The target is a BLUF domain-containing protein from Sphingobium.

Target sequence: MIRKPMVYALLYVSQSNLDGPGGLGAVKDMVAAARLRNASLGVTGALIFAESHFVQVLEGSREAVDELMRSIERDARHRDVRIVREGAVAARRFSGWSLAYAGPPALLGTLLLPDREQDGEWADRLIATMIRFAAAA

Starting nanobody, numbered sequentially along the chain: QVQLQESGGGLVQAGGSLRLSCKASGIILSRYLTTWYRQAPGKERELVALIYNEAFIRTVDSVKGRFTISRDNVQNTVYLEMNNLKPEDTAVYYCNAWNQRTGEEYWGQGTQVTVSS

Structure prediction before any mutation:
Amino acid sequence: MIRKPMVYALLYVSQSNLDGPGGLGAVKDMVAAARLRNASLGVTGALIFAESHFVQVLEGSREAVDELMRSIERDARHRDVRIVREGAVAARRFSGWSLAYAGPPALLGTLLLPDREQDGEWADRLIATMIRFAAAA
Amino acid sequence: QVQLQESGGGLVQAGGSLRLSCKASGIILSRYLTTWYRQAPGKERELVALIYNEAFIRTVDSVKGRFTISRDNVQNTVYLEMNNLKPEDTAVYYCNAWNQRTGEEYWGQGTQVTVSS
């Protein structure tokens, strides 16, 4: 073995159940708890809340990401969780875990539409967007 | 041919100000996420500020309150106004334009900013 432990990364998109009044407040409460939990698990990444959708990248040990995903998949604040990409990456791309964007989906355009799954580069562009937003958040 | 041309760098005393410009040809900057990066000798390139539109502008904490990013759509130019400059701000500053819908990415050649103490 010539490398130490690989970083496991996972990108998912889901439909929000928080797209009504009070949704941003609920997201802020969730983010406060998630920041502590993800730090304790050694998980980095970013979350986007675009009103009708969530997008999240998680990076960490396979065990930590798997544990988080079991909890995420049971969470009633969203539905229709779809894993878009997962696997080993050479290095972490996020310095911590943060809410990278909360607001209208204008900057994400058609990237979050459920029937937009034909372009393998789509996931790459979404991750690149999240990296930029998180770096300045 | 697409070009991003940075200008406005130079040598300045600590506490001074500079305005960097990134003028684009061959693309329309308002269709791109425009980012200023900087790289000091021996360090990794780091993001400093970004602009997508007037409602989405971000700067990193180390320069917040001192640096302002803006865009002039008529001149097709993005600016970085740098005030109260510190020796730690010494770096080559790069303009980057990135289209999140197409994946197109362009870099300028960089402009040197040197802040003497």

All structures and outcomes below are computational predictions, and none has been checked by experiment.

## Design 1: positions 52 and 58

The nanobody's CDR2 receives glycine in place of Tyr52 and tyrosine in place of Arg58. Tyr52 rests against the target's Leu107, while Arg58 hydrogen bonds to the backbone of target Ala100 and Phe133 and lies against Ala136. Predicted affinity falls, and the starting nanobody remains the parent sequence. No reliable binding mode emerges. Removing an aromatic ring and losing arginine's hydrogen bond donors could each be costly, but their effects cannot be separated here.

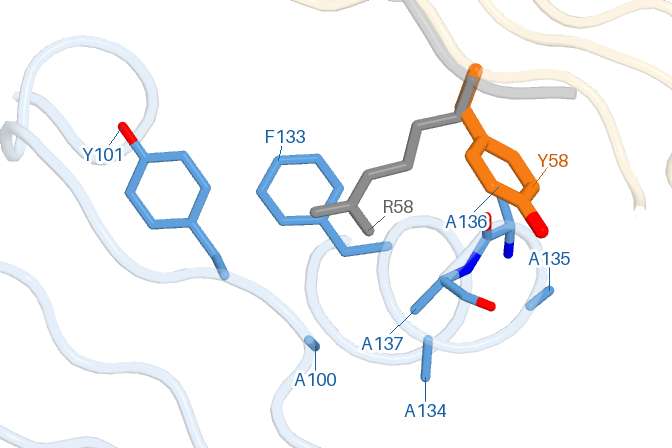
Tyrosine in place of Arg58, overlaid on the parent pose near target Ala100, Phe133 and Ala136, with the old side chain gray, the new one orange and target residues blue. These views use one predicted model apiece and draw its polar contacts as dashes; the text counts only contacts that most of the models share.

## Design 2: positions 102 and 103

In CDR3, glutamate is placed at Thr102 and tyrosine at Gly103, both of which only graze the target's Arg125. The pair is predicted to bind more weakly and is dropped. The complex cannot be placed with confidence, and such marginal contacts do not explain the loss. The loop may depend on glycine's flexibility.

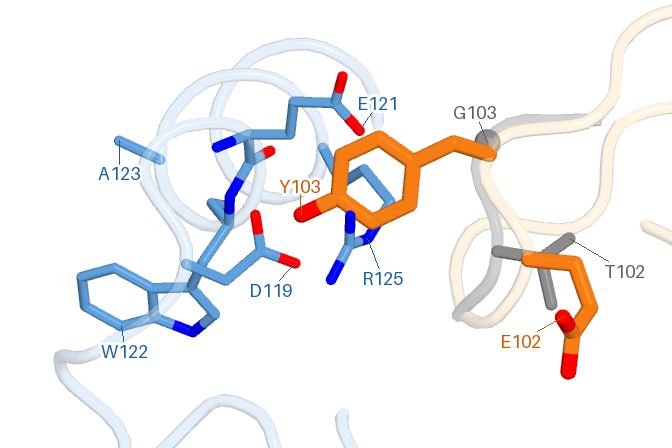
Glutamate in place of Thr102 and tyrosine in place of Gly103, overlaid on the parent pose near target Glu121, Trp122 and Arg125.

## Design 3: position 105

This design has serine in place of CDR3 Glu105, which forms a salt bridge with the target's Arg132. The swap is predicted to be highly damaging and is rejected. Its pose is uncertain, but because serine is short and uncharged, loss of the salt bridge is the likely cause.

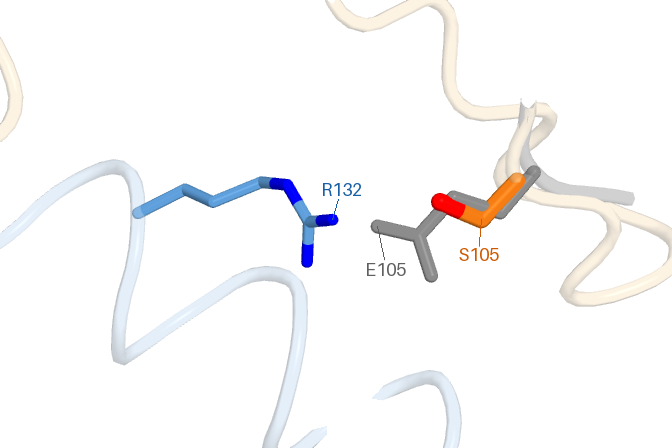
Serine in place of Glu105, overlaid on the parent pose beside target Arg132.

## Design 4: position 52

Leucine goes in place of Tyr52, the CDR2 residue lying against target Leu107. The result is a poorer predicted binder, so the parent sequence stands. No dependable complex is obtained. Leucine is chemically suited to a hydrophobic neighbor, which suggests that the ring's shape or reach matters in this particular background.

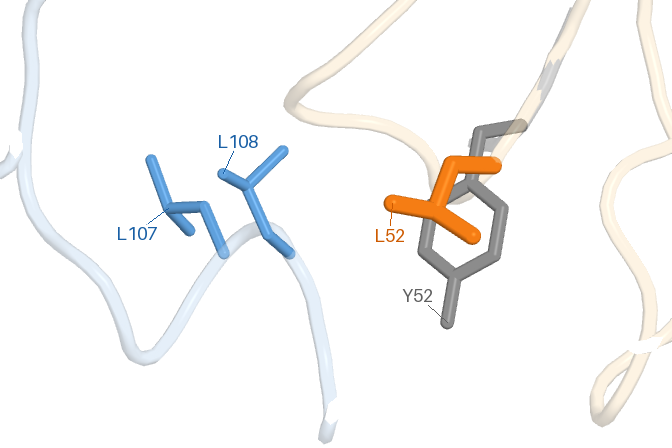
Leucine in place of Tyr52, with target Leu107 and Leu108.

## Design 5: position 101

Glutamate is introduced in place of CDR3 Arg101, whose backbone hydrogen bonds to the target's Arg125. Predicted affinity rises, and this design becomes the parent sequence. Glu101 settles against Gly109 and Thr110 in a target loop and hydrogen bonds to the backbone and side chain of Thr110. It also engages target Arg116 through a salt bridge and a hydrogen bond from its own backbone. A carboxylate probably suits these donors and the nearby arginines better than another positive charge does.

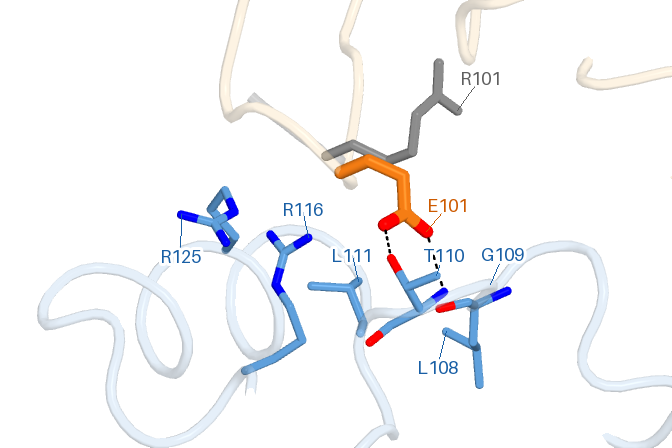
Glutamate in place of Arg101, with target Gly109, Thr110, Arg116 and Arg125.

## Design 6: position 50

The swap is tyrosine in place of CDR2 Leu50, which sits against Arg132 and Ala136 on a target helix. It is computed to be unfavorable and is not kept. The nanobody adopts a different pose, in which Tyr50 contacts target Ala102 and hydrogen bonds to the backbone of that residue and of target Gly103. The ring may be too large for the original space against the helix.

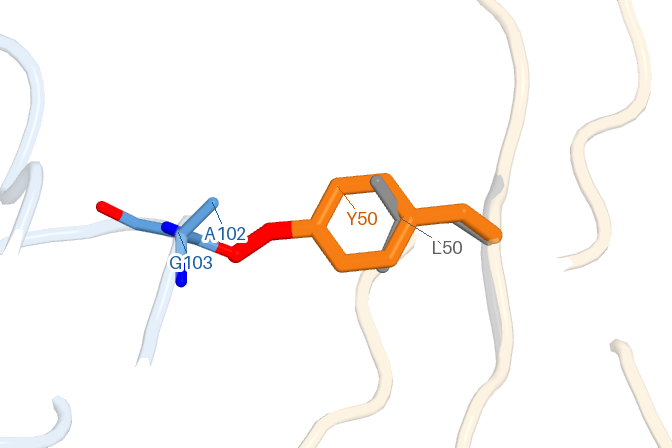
Tyrosine in place of Leu50, with the parent nanobody overlaid on the new pose near target Ala102 and Gly103.

## Design 7: positions 56 and 103

Valine in place of CDR2 Phe56 is combined with glutamine in place of CDR3 Gly103. Phe56 nestles among the target's Tyr101, Leu107 and Phe133, whereas Gly103 is at the fringe of target Arg125. Predicted affinity falls sharply, and both swaps are discarded. The prediction finds no convincing pose. Valine probably cannot span the hydrophobic patch, although replacing the glycine may also contribute.

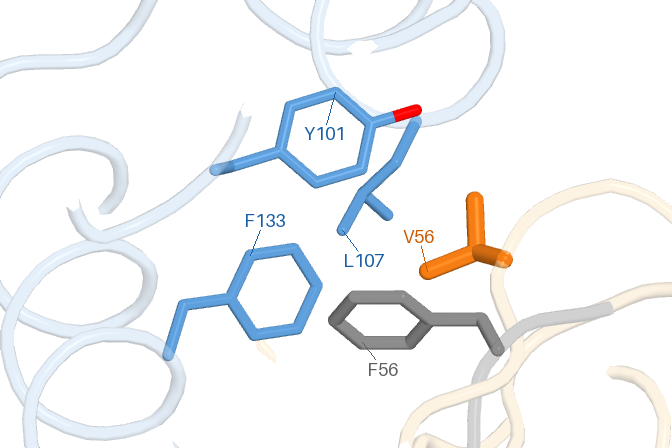
Valine in place of Phe56, with target Tyr101, Leu107 and Phe133.

## Design 8: positions 50 and 100

This design carries isoleucine in place of CDR2 Leu50 and methionine in place of CDR3 Gln100. Leu50 touches target Arg132 and Ala136. Gln100 hydrogen bonds to the backbone of target Leu107, contacts Leu111 and uses its own backbone to bond to Arg125. The design is predicted to bind more tightly, and both swaps enter the parent sequence.

Ile50 retains only the Arg132 contact. Met100 gives up the bond to Leu107 but lies against target Leu111 and Thr129, with the Arg125 bond intact. A flexible, nonpolar side chain plausibly suits this largely hydrophobic site, though neither swap can be credited alone.

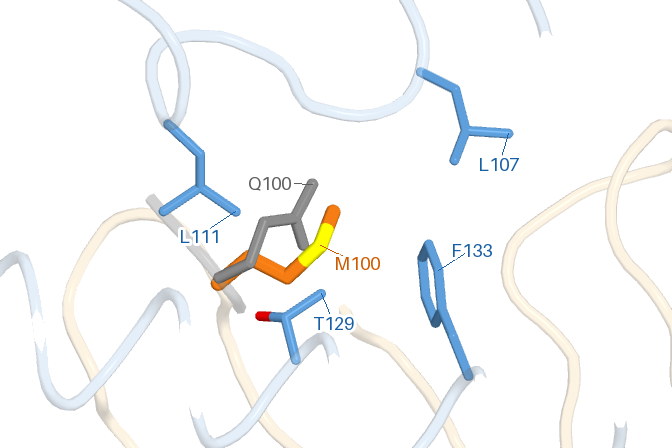
Methionine in place of Gln100, with target Leu107, Leu111, Thr129 and Phe133.

## Design 9: positions 58 and 101

Methionine goes in place of Arg58, and tyrosine in place of Glu101. Arg58 bonds to the backbone of target Ala100 and Phe133 and touches Ala136. In the current parent sequence, Glu101 contacts and hydrogen bonds to target Thr110, while its backbone bonds to Arg125. The combination is a much poorer predicted binder and is set aside.

Met58 lies against target Phe133 and Ala136 without hydrogen bonding. Tyr101 keeps the Arg125 bond but trades Thr110 for a contact with Leu111 and a bond to the backbone of Leu107. The nanobody's Leu47 and Met100 also gain contacts with target Arg132 and Leu107, respectively. The added packing apparently fails to offset the polar interactions lost at the swapped positions.

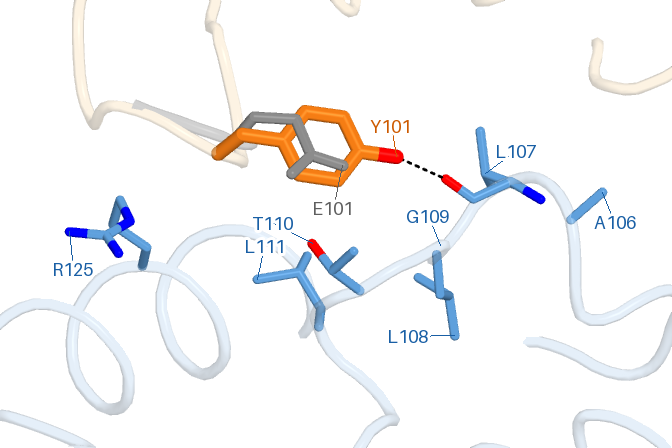
Tyrosine in place of Glu101, with target Leu107, Thr110, Leu111 and Arg125.

## Design 10: positions 50 and 52

CDR2 takes tyrosine in place of Ile50, which touches target Arg132, and glycine in place of Tyr52, which touches target Leu107. Together they are computed to be strongly unfavorable, leaving the parent sequence unchanged. No trustworthy pose results. Crowding at position 50 would agree with design 6, and the missing side chain at 52 may add to the cost.

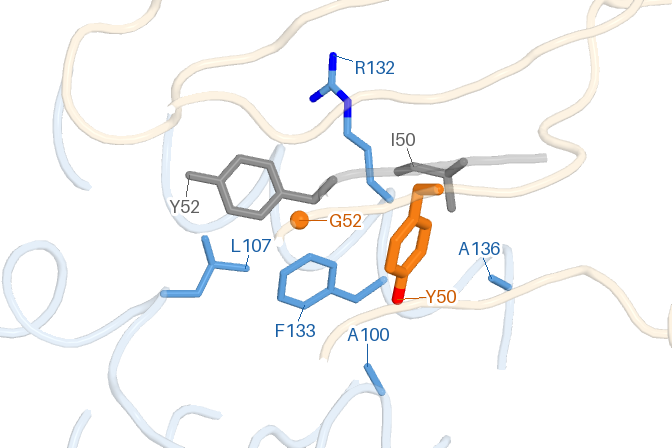
Tyrosine in place of Ile50 and glycine in place of Tyr52, with target Leu107, Arg132, Phe133 and Ala136.

## Design 11: position 58

The only swap is phenylalanine in place of Arg58, which bonds to the backbone of target Ala100 and Phe133 and rests on Ala136. Predicted affinity falls steeply, and arginine is retained. The binding mode is left unresolved. Phenylalanine cannot donate hydrogen bonds to backbone carbonyls, so arginine's long reach and polar tip probably matter here, consistent with the losses in designs carrying tyrosine or methionine at this position.

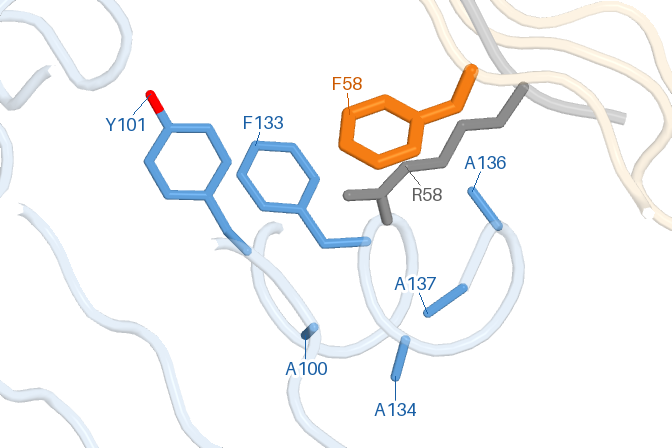
Phenylalanine in place of Arg58, with target Ala100, Phe133 and Ala136.

## Design 12: positions 50 and 100

Proline in place of Ile50 accompanies leucine in place of Met100. Ile50 contacts target Arg132, and Met100 lies against target Leu111 and Thr129 with its backbone bonded to Arg125. This design is predicted to bind far more weakly and is not carried forward. Pro50 touches target Ala136 instead of Arg132, while Leu100 keeps the packing but loses the Arg125 bond. Proline may distort the nanobody's strand, and a branched side chain at 100 may displace the CDR3 backbone.

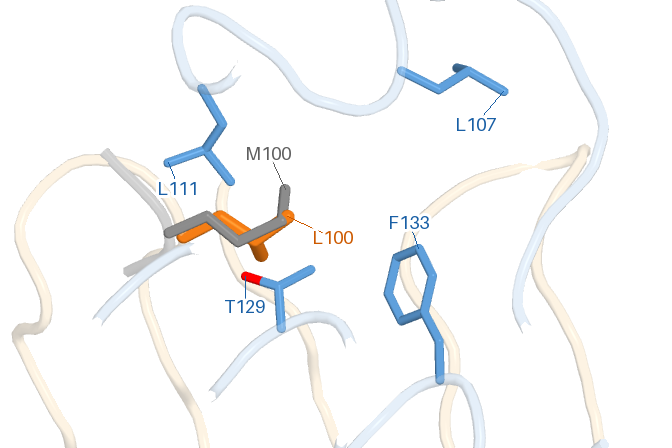
Leucine in place of Met100, with target Leu107, Leu111, Thr129 and Phe133.

## Design 13: positions 56 and 100

The swaps are asparagine in place of Phe56, here touching target Leu107 and Phe133, and valine in place of Met100, which contacts target Leu111 and Thr129 and bonds to Arg125. They are predicted to be severely damaging, and neither is kept.

Asn56 touches only target Tyr101, and the nanobody's framework Leu47 shifts from target Ala135 to Arg132. Like leucine, Val100 preserves the packing without the Arg125 bond. A small polar residue on the hydrophobic patch and branching at 100 are both plausible causes.

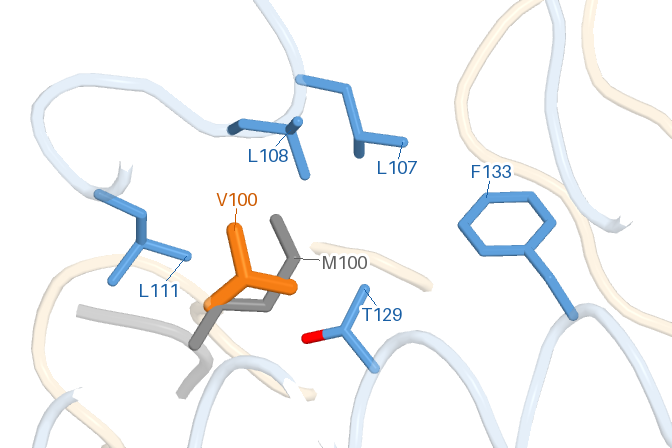
Valine in place of Met100, with target Leu107, Leu111, Thr129 and Phe133.

## Design 14: position 98

Tyrosine is placed at CDR3 Trp98, which lies along the target helix against Arg125, Ala128 and Arg132. The swap is predicted to be advantageous and joins the parent sequence. Tyr98 keeps the Ala128 and Arg132 contacts and no longer reaches Arg125. The contacts alone do not account for the gain, though the smaller ring may fit the helix more easily.

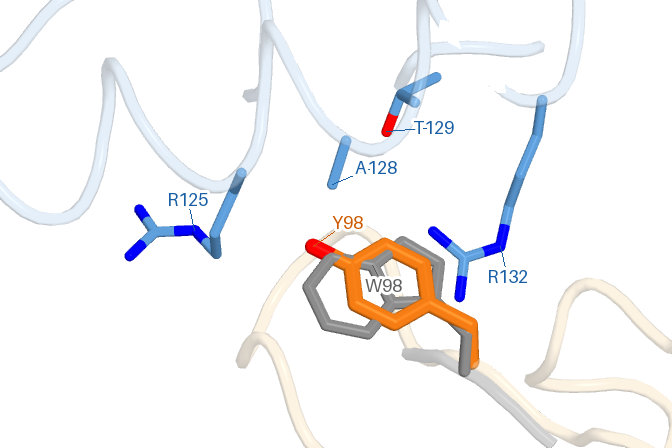
Tyrosine in place of Trp98, with target Arg125, Ala128, Thr129 and Arg132.

## Design 15: positions 56 and 96

Arginine goes in place of Phe56, which contacts target Tyr101, Leu107 and Phe133, and glutamine in place of CDR3 Asn96, which only brushes target Arg132. The result is a far poorer predicted binder, and the parent sequence is retained. No pose is well supported. A charge on the hydrophobic patch is the likelier problem, but a contribution from Gln96 cannot be excluded.

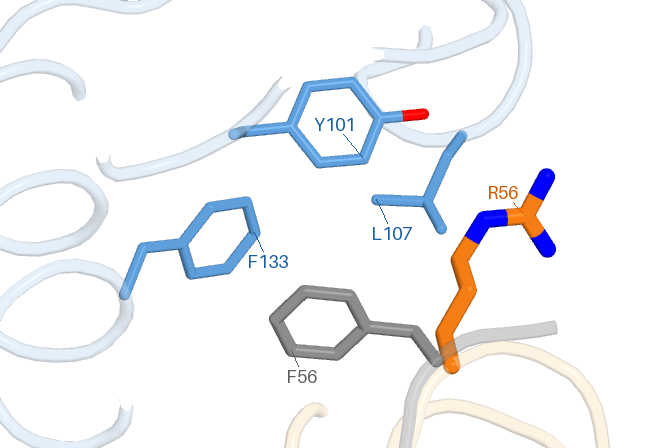
Arginine in place of Phe56, overlaid on the parent pose near target Tyr101, Leu107 and Phe133.

## Design 16: position 52

Leucine in place of Tyr52 is tried in the current parent sequence, where the tyrosine makes only slight contact with target Leu107. The swap is predicted to be tolerated, with affinity about unchanged, and is not adopted. Leu52 rests against Leu107, and the nanobody's Leu33 gains a contact with target Arg132. The contrast with design 4 suggests that the intervening swaps have made the interface less dependent on this ring.

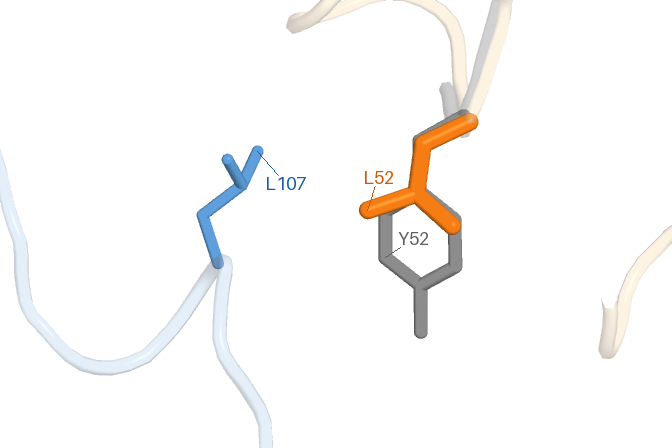
Leucine in place of Tyr52, beside target Leu107.

## The final sequence and the target's preferences

The best overall is design 14, which carries Ile50, Tyr98, Met100 and Glu101. It has a confidently modelled interface and is predicted to bind far more tightly than the starting nanobody.

Final sequence: QVQLQESGGGLVQAGGSLRLSCKASGIILSRYLTTWYRQAPGKERELVAIIYNEAFIRTVDSVKGRFTISRDNVQNTVYLEMNNLKPEDTAVYYCNAYNMETGEEYWGQGTQVTVSS

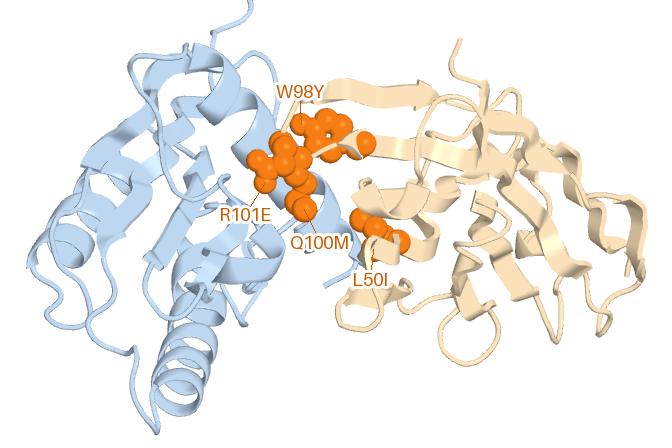
The whole final complex, with the target pale blue, the nanobody pale orange and the side chains that differ from the start as orange spheres.

The predictions favor a binder that covers the target helix from Arg125 to Ala136 and the neighboring residues from Ala100 to Leu111. The clearest polar requirements are the binder's Arg58, bonding to the backbone of target Ala100 and Phe133, and its Glu105, pairing with target Arg132. Glutamate is also favored at binder position 101, where it bonds to target Thr110.

For packing, the predictions favor the binder's Phe56 against target Tyr101, Leu107 and Phe133, and tyrosine over tryptophan at 98, against target Ala128 and Arg132. Isoleucine at 50 and methionine at 100 are favored as a pair, with the backbone at 100 still bonded to target Arg125. The binder's Leu33 and Leu47 add contacts along the helix, and position 52 accepts tyrosine or leucine once the other favorable swaps are present.

The predictions argue against tyrosine at binder position 50, a hydrophobic residue at 58 and loss of the charge at 105. On the weaker evidence of paired swaps, they also disfavor proline at 50, glycine at 52, small or charged residues at 56, branched side chains at 100 and replacement of the binder's Gly103.